Q: The target is a bacterial DUF4440 domain-containing protein.

Target sequence: MTLPNWPTSAPEDEILALSLAKFGWKTSGDIDCVEELFDDELHFVHITGHVSSKREWIDELRSGRFVYETIEPKGASVAMKDGEAVLTGRAVFTVRMGEHRGVYRLQFTETYVWKGGAWKLRELLTSTY

Starting nanobody, numbered sequentially: EVQLVESGGGLVQPGRSLTLSCAASGFTVSSYVMGWYRQAPGKQRELVAAIAKTLALYIDSVRGRFTISRDNAKNSIYLQMNSLRPEDTALYYCARFDVKKGGGFGADYWGQGTQVTVSS

Folding the sequences together gives this model.
Amino acid sequence: MTLPNWPTSAPEDEILALSLAKFGWKTSGDIDCVEELFDDELHFVHITGHVSSKREWIDELRSGRFVYETIEPKGASVAMKDGEAVLTGRAVFTVRMGEHRGVYRLQFTETYVWKGGAWKLRELLTSTY
Amino acid sequence: EVQLVESGGGLVQPGRSLTLSCAASGFTVSSYVMGWYRQAPGKQRELVAAIAKTLALYIDSVRGRFTISRDNAKNSIYLQMNSLRPEDTALYYCARFDVKKGGGFGADYWGQGTQVTVSS
Repeated sequence: MTLPNWPTSAPEDEILALSLAKFGWKTSGDIDCVEELFDDELHFVHITGHVSSKREWIDELRSGRFVYETIEPKGASVAMKDGEAVLTGRAVFTVRMGEHRGVYRLQFTETYVWKGGAWKLRELLTSTY
Repeated sequence: EVQLVESGGGLVQPGRSLTLSCAASGFTVSSYVMGWYRQAPGKQRELVAAIAKTLALYIDSVRGRFTISRDNAKNSIYLQMNSLRPEDTALYYCARFDVKKGGGFGADYWGQGTQVTVSS
């Protein structure tokens, strides 16, 4: 007998851990895990105002046209609202886009929906701070 | 089989430090999000810190005092606890996060816990 029975963790804690896992997957290049997390109707608003779909963003990551080099989390909080989980946080992102390398202080809002027995990331809004 | 074994707890005076260790077997810690939870008497279990690769997250009450780290060679994670306070008194658990049965994400394995008591 090696599997303990544990109480379930609070959904806010699970969302915090899942968002951190997403940062880890992004920086390690584990794009299959990132793709699984994304809702098929992902709405990803970049700091430029450009909006990417799930397919478009996954293609950018798989092709190597966009690379997350490092992400340094600076804090996050989660609120449950109308059956969804909304995470707001800040982190310092070092990214490479082709020959350009940039360091960005980003504020982000991540909206997770419960769908098919899992939390899926439906909306990701980013801005500088 | 998956096992997580915490150690390093003890009785200490306020303001002192402790290092908790969590030795993992049956999986590679670097492949998972790992976390430390704590449960004080009469309170709900709460996430304290989590680590994914080199990225760490902390609850506000411990940020700046606690540090989570990982040693891949020893397949272990650690929690360095500085400036301990009486309210840090709790049973501390190491946890692994993964996709649960049914597709959710959360803690799927826990250790037995190690007691930290901060008191005179």

A: Every structure and effect described here is computed by a model, not measured.

Q: The first step is A56E+G103W. In the binder, Ala56 of CDR2 grazes target Leu20 and Pro73, and Gly103 of CDR3 grazes target Gly117. Is the variant predicted to bind less well than the starting nanobody?

A: Yes, much less well, and the model cannot place it confidently. A charge beside nonpolar residues or a bulky ring replacing glycine could be responsible. The start remains the parent sequence.

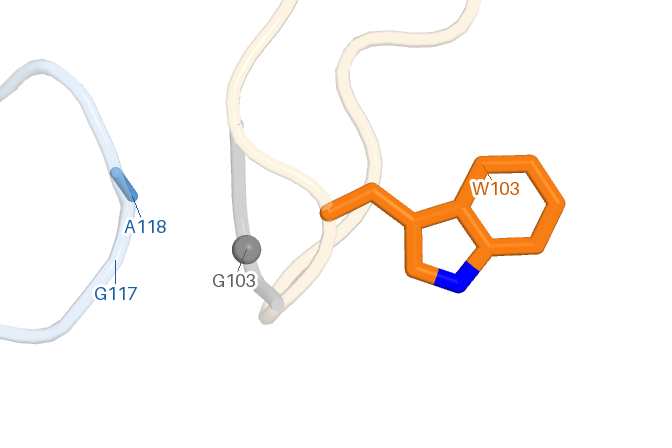
G103W near target Gly117 and Ala118, with the old residue gray, the new one orange and the target's residues blue. Each close-up shows one of several predicted models, with close polar atoms joined by dashes; the text goes by what most predictions agree on, which may be fewer bonds.

Q: Binder Leu55, in CDR2, rests against target Phe23 and Pro73. Hypothetically, would L55K make binding worse or better?

A: Far worse, by the prediction. No reliable bound arrangement emerges. This substitution stands alone, and it suggests that the two target rings need a hydrophobic partner, a role that charged lysine fills poorly.

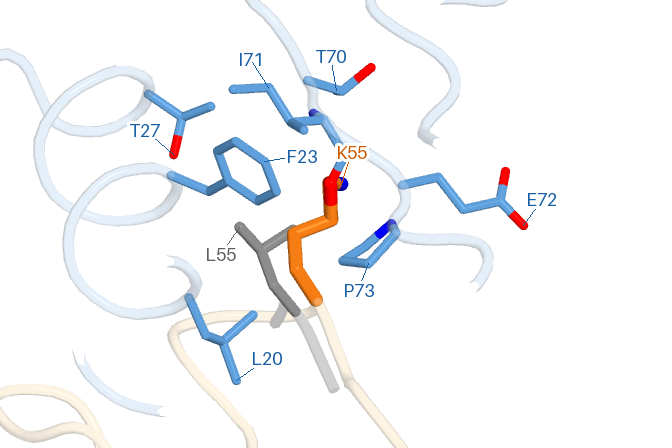
L55K among target residues including Leu20, Phe23 and Pro73.

Q: Binder Lys53 in CDR2 lies against target Gly24, and Gly104 in CDR3 shares a backbone hydrogen bond with target Gly117. Before I order K53T+G104L, is it expected to hurt binding?

A: Yes, predicted binding suffers badly, leaving no trustworthy complex to inspect. Threonine may be too short to reach the target helix, or leucine may disturb a loop shape that depends on glycine.

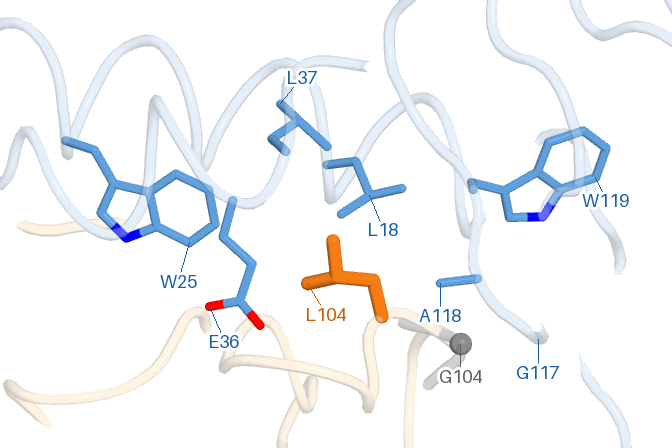
G104L with nearby target residues including Leu18, Gly117 and Trp119.

Q: In the binder's CDR3, Lys100 forms a salt bridge with target Glu14, while Gly102 brushes target Gly117. Comment on whether K100N+G102F favours or disfavours binding.

A: It disfavours predicted binding, and the variant's placement is uncertain. Neutral asparagine cannot keep the salt bridge, and phenylalanine may crowd the loop, but their effects cannot be separated.

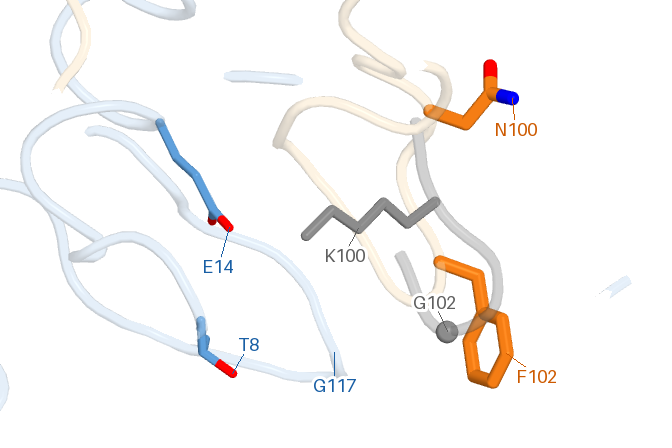
K100N+G102F with target Thr8, Glu14 and Gly117.

Q: Binder Val33 in CDR1 contacts target Ala21, and Tyr109 in CDR3 contacts target Leu3. Is V33L+Y109L deleterious to binding?

A: Yes, it is predicted to be highly deleterious, with no dependable binding mode. Leucine may be too large against the helix at position 33, or a poor replacement for the broad ring at 109. The parent sequence is still the start.

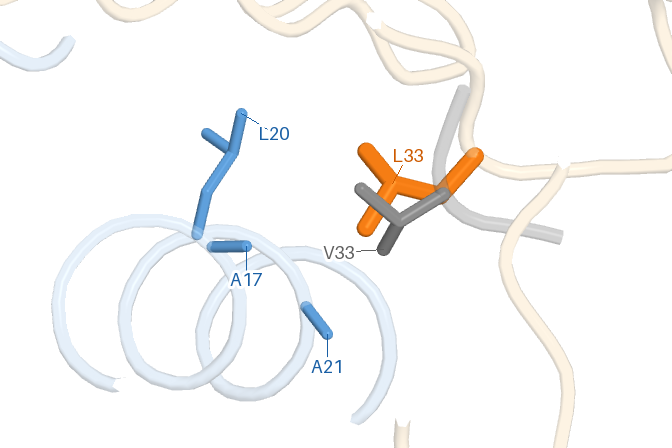
V33L beside target Ala17, Leu20 and Ala21.

Q: Binder Ala56 only skims target Leu20 and Pro73, as Gly102 does target Gly117. Does A56P+G102R weaken or strengthen the association?

A: It greatly strengthens the modelled association and becomes the parent sequence. Pro56 keeps the same light contacts, and Arg102 hydrogen-bonds to the backbone of target Gly116. Binder Phe97 gains contact with target Asp13, and Val99 with target Ala17 and Leu18, although the binder's Lys100 salt bridge and Gly104 hydrogen bond disappear. Proline may stiffen CDR2 while CDR3 resettles, but neither substitution can take sole credit.

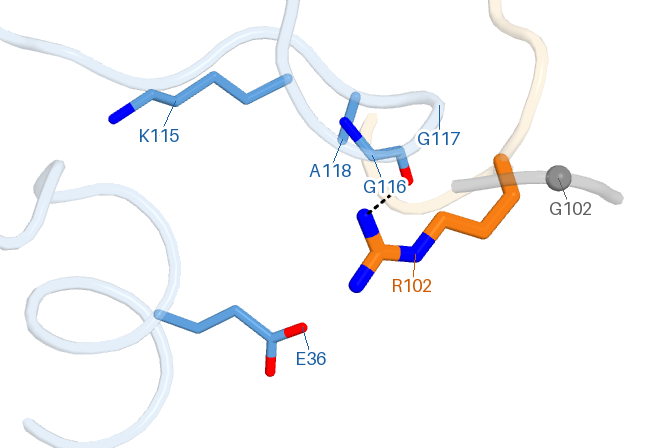
G102R near target Glu36 and the stretch from Lys115 to Ala118.

Q: Binder Tyr58 in CDR2 has no stable contact, whereas Phe97 in CDR3 sits against target Asp13 and Ala17. Does Y58Q+F97K bind less well than the new parent sequence?

A: Yes, far less well in the prediction, which settles on no convincing complex. Replacing an aromatic face on the helix with a flexible, charged chain is the likelier cause, though Tyr58 could support the nanobody's own structure.

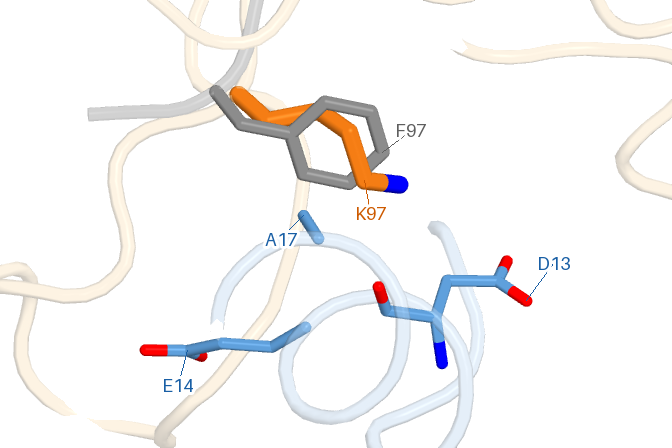
F97K laid onto the earlier design's pose, with target Asp13, Glu14 and Ala17.

Q: In CDR3, binder Val99 nestles among target Ala17, Leu18, Ala21 and Trp25, and Lys101 just reaches target Gly117. Would V99M+K101S make binding worse or better?

A: Worse, as modelled. Neither new residue holds a steady contact, and binder Tyr37 loses its hydrogen bond to target Asp13. Binder Phe105 now meets target Ala17 and Leu18, apparently without compensating. Compact valine may fit that hydrophobic patch better than long methionine.

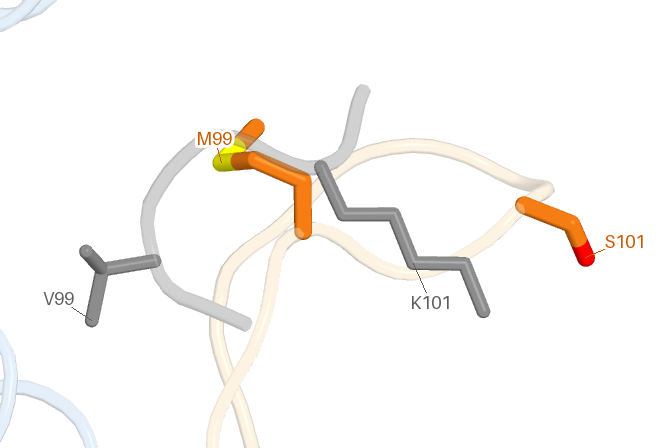
V99M+K101S with the old binder laid onto the new pose and no target residue close enough to draw.

Q: Binder Ala50 in CDR2 grazes target Leu20. In CDR3, Arg102 bonds to the backbone of target Gly116, and the Gly106 backbone bonds to target Glu14. Before A50M+R102G+G106N goes on the order sheet, does it hurt binding?

A: No, it is predicted to help, and it becomes the parent sequence. Met50 lies against target Asp13, Leu16 and Ala17. Gly102 and Asn106 make only light contacts, and binder Gly103 loses a backbone hydrogen bond to target Gly117. Methionine plausibly fills space that alanine leaves empty, though its contribution is not isolated.

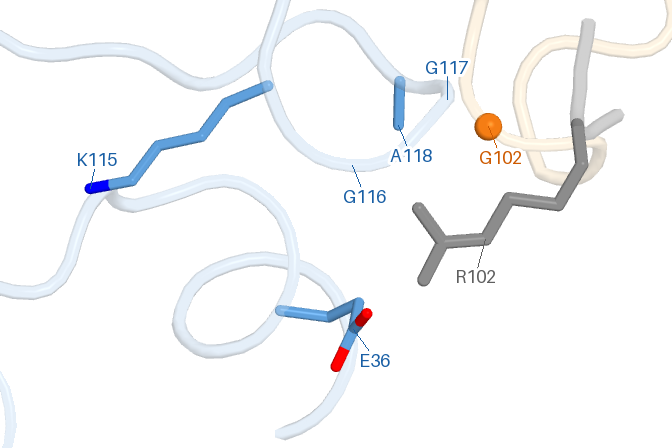
R102G near target residues including Lys115, Gly116 and Gly117.

Q: Binder Val33 now contacts target Ala17 and Ala21. Gly102 skims target Gly117, Ala118 and Trp119, and Asn106 skims target Ser9 and Glu14. Does V33P+G102S+N106G favour or disfavour binding?

A: It strongly disfavours computed binding, and the geometry is too uncertain to yield contacts. Proline removes a backbone hydrogen-bond donor and could distort the strand at the end of CDR1, though the CDR3 substitutions may contribute.

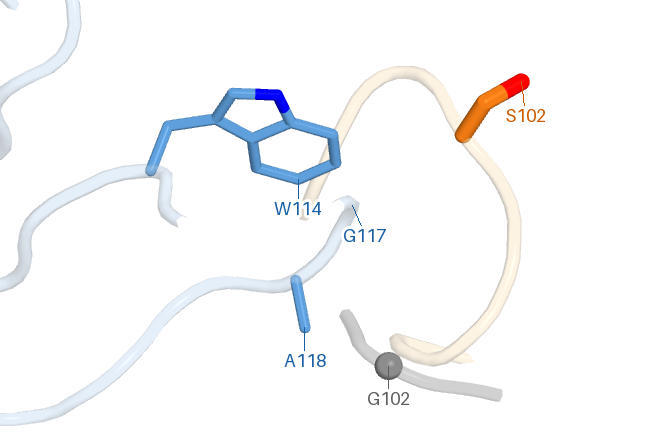
G102S laid onto the earlier design's pose, with target Trp114, Gly117 and Ala118.

Q: Binder Ser31 in CDR1 has no lasting contact, Met50 covers target Asp13, Leu16 and Ala17, and Asn106 brushes target Ser9 and Glu14. Is S31N+M50A+N106G deleterious?

A: Yes, severely so in the model. Asn31 still has no steady partner, Ala50 scarcely reaches target Leu20, and Gly106 grazes target Glu14. Binder Val33 also lets go of target Ala17, and Phe97 of target Asp13. Losing methionine's bulk may loosen the fit along the helix.

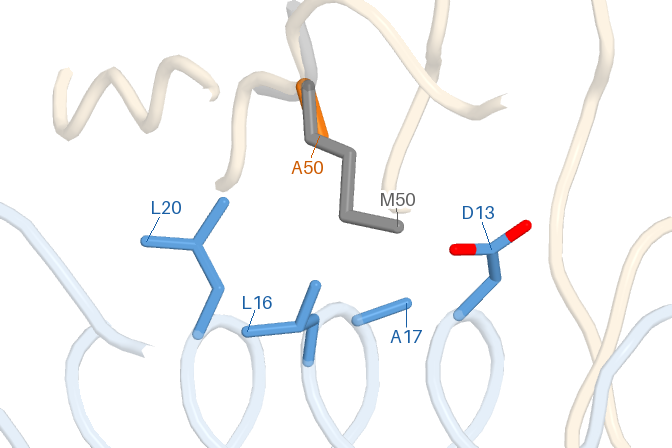
M50A facing target Asp13, Leu16, Ala17 and Leu20.

Q: With binder Val33 against target Ala17 and Ala21, and Asn106 lightly touching target Ser9 and Glu14, does V33H+N106A weaken or strengthen the association?

A: It sharply weakens the predicted association, with no credible docking. Histidine's polar ring may fit poorly against two alanines. Leucine, proline and histidine at position 33 all accompany large losses, although always alongside other substitutions.

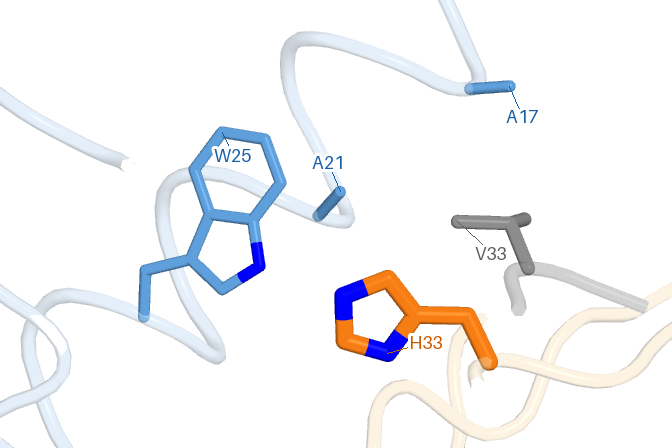
V33H beside target Ala17, Ala21 and Trp25.

Q: Binder Pro56 makes only glancing contact with target Leu20 and Pro73. Does P56I bind less well than the parent sequence?

A: Yes, it is expected to bind far less well. Ile56 still grazes target Pro73, while binder Leu55 gains target Leu20 and Lys53 loses target Gly24. So large an effect from one lightly contacting residue suggests that proline's constrained backbone holds CDR2 in a useful shape.

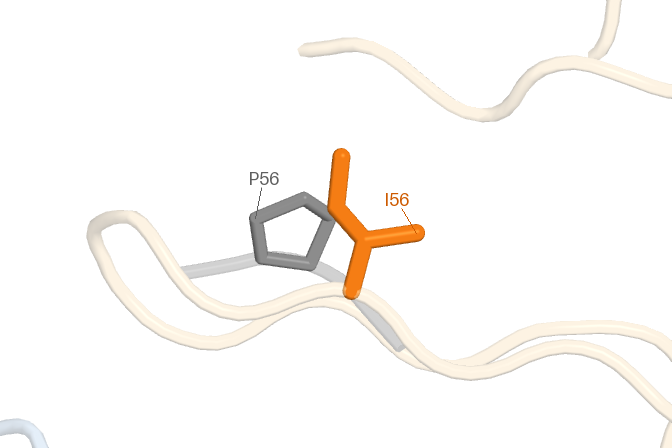
P56I, with no target residue near enough to draw.

Q: In this parent sequence, binder Leu55 leans on target Phe23, and Asn106 skims target Ser9 and Glu14. Hypothetically, is binding worse or better with L55K+N106G?

A: Much worse, the model indicates. Lys55 lies against target Glu72 instead, while Gly106 keeps the light contacts. Binder Ala52 and Lys53 lose target Leu20 and Gly24 respectively. Lysine may draw CDR2 off the helix, consistent with the loss from L55K alone.

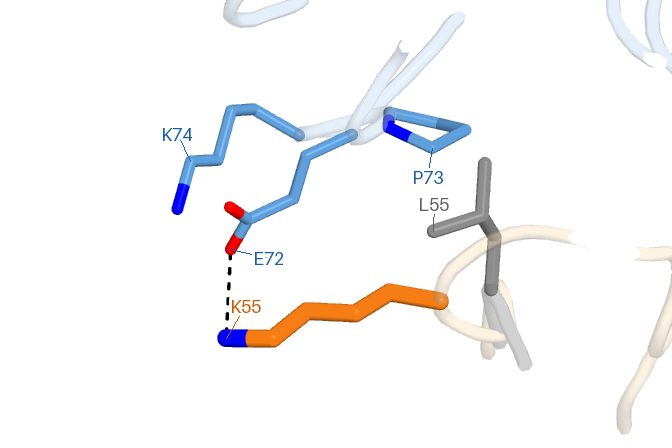
L55K with target Glu72, Pro73 and Lys74, the old binder laid onto the new pose.

Q: In CDR3, binder Phe97 contacts target Ser9, Asp13 and Ala17, while Gly104 brushes target Trp114 and Phe105 brushes target Glu14. Before I order F97E+G104K+F105L, does it hurt binding?

A: Yes, predicted binding suffers greatly. Glu97 has no stable contact, Lys104 meets target Ala118, and Leu105 grazes target Glu14 and Ala17. The hydrogen bonds from binder Tyr37 and Ala107 vanish. A likely cause is that glutamate both removes the ring and brings negative charge near target Asp13 and Glu14.

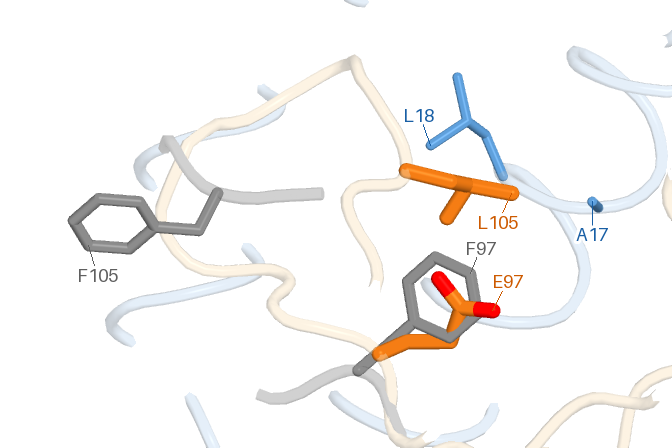
F97E+F105L with target Ala17 and Leu18, the old binder laid onto the new pose.

Q: Binder Leu57 in CDR2 fits against target Leu16, Leu20 and Gly75, and Asn106 just reaches target Ser9 and Glu14. Comment on whether L57W+N106D favours or disfavours binding.

A: It heavily disfavours modelled binding, and no reliable structure results. Tryptophan may overfill a leucine-sized space, and aspartate may be repelled by target Glu14.

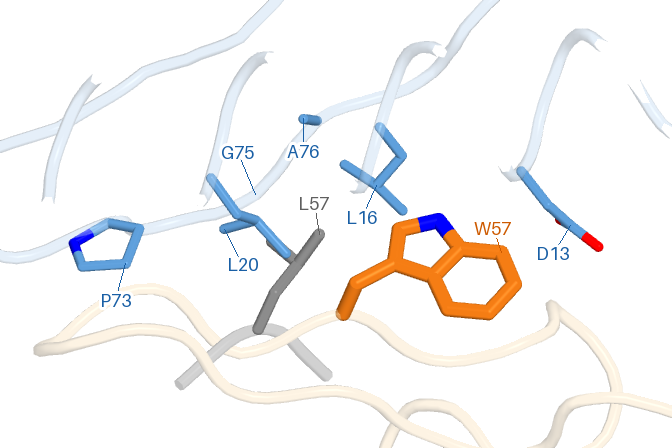
L57W among target residues including Leu16, Leu20 and Gly75.

Q: Binder Met50 rests on target Asp13, Leu16 and Ala17. In CDR3, Asn106 skims target Ser9 and Glu14, and the Ala107 backbone hydrogen-bonds to that serine. Is M50A+N106G+A107P deleterious?

A: Yes, very deleterious by prediction. Ala50 and Gly106 make only faint contact, and Pro107 touches target Ser9 without the bond. The binder's Lys100 salt bridge returns, but Val33, Tyr37 and Leu57 each lose an interaction. This again suggests that Met50, Asn106 or both help seat the binder.

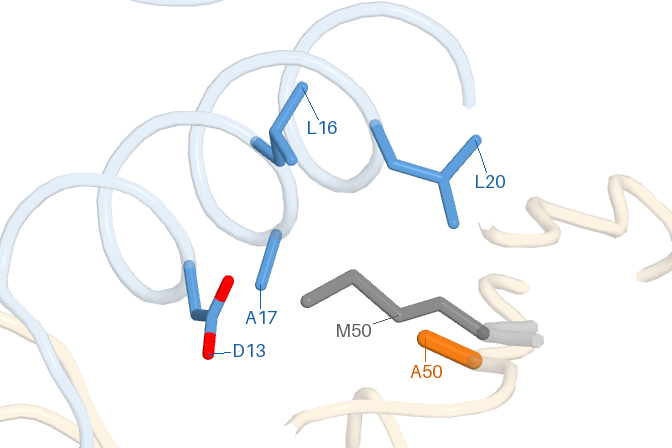
M50A with target Asp13, Leu16, Ala17 and Leu20.

Q: Binder Phe105 in CDR3 makes only marginal contact with target Glu14. Does F105V weaken or strengthen the association?

A: It strengthens the predicted association and is carried forward. Val105 sits against target Glu14, and binder Gly103 gains a backbone hydrogen bond with target Trp119. Binder Met50 trades target Asp13 for Leu20, and Ala107 loses its bond to target Ser9. The smaller side chain probably lets CDR3 settle more snugly.

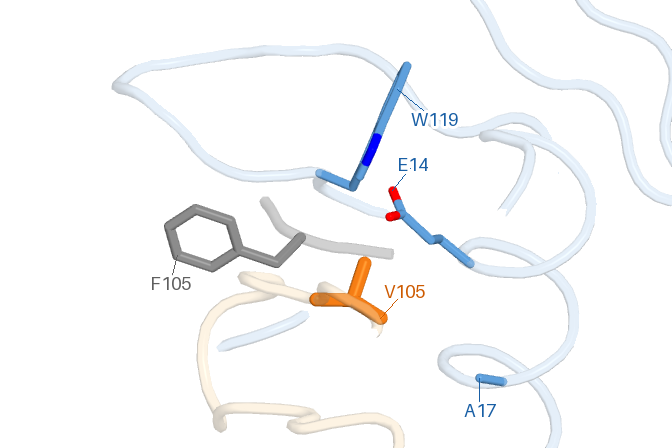
F105V with target Glu14, Ala17 and Trp119, the old binder laid onto the new pose.

Q: Which design is best overall?

A: The one carrying A50M+A56P+F105V+G106N, which has a confidently modelled interface and is predicted to bind far better than the start.

Its sequence: EVQLVESGGGLVQPGRSLTLSCAASGFTVSSYVMGWYRQAPGKQRELVAMIAKTLPLYIDSVRGRFTISRDNAKNSIYLQMNSLRPEDTALYYCARFDVKKGGGVNADYWGQGTQVTVSS

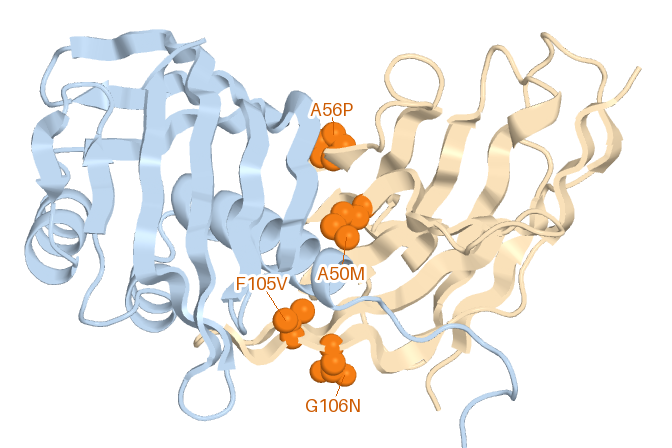
The whole final complex, with the target pale blue, the binder pale orange and the side chains that differ from the start as orange spheres.

Q: What does this target want from a binder?

A: The predictions favour closely fitted hydrophobic cover for the target helix running from Asp13 to Ser28. Binder Val33 and Val99 supply compact side chains around target Ala17 and Ala21, Phe97 lays a ring beside target Asp13 and Ala17, and Met50 reaches target Leu16 and Leu20. Binder Leu55 and Leu57 extend that surface to target Phe23, Pro73 and Gly75. The framework contributes too, although no step tests it: Tyr37 hydrogen-bonds to target Asp13, and Arg45, Tyr93 and Trp110 hold the target loop around Trp6 and Pro7.

Loop shape also appears to count. Single substitutions support the binder's leucine at 55, proline at 56 and valine at 105, whereas Met50 and Asn106 are supported only in combinations. The Lys100 salt bridge seems dispensable.

The predictions argue against lysine at binder position 55 and isoleucine at 56. Less directly, since these come with other substitutions, they argue against charge at 97, larger side chains at 33, 57 or 99, proline at 33, and shrinking Met50 back to alanine.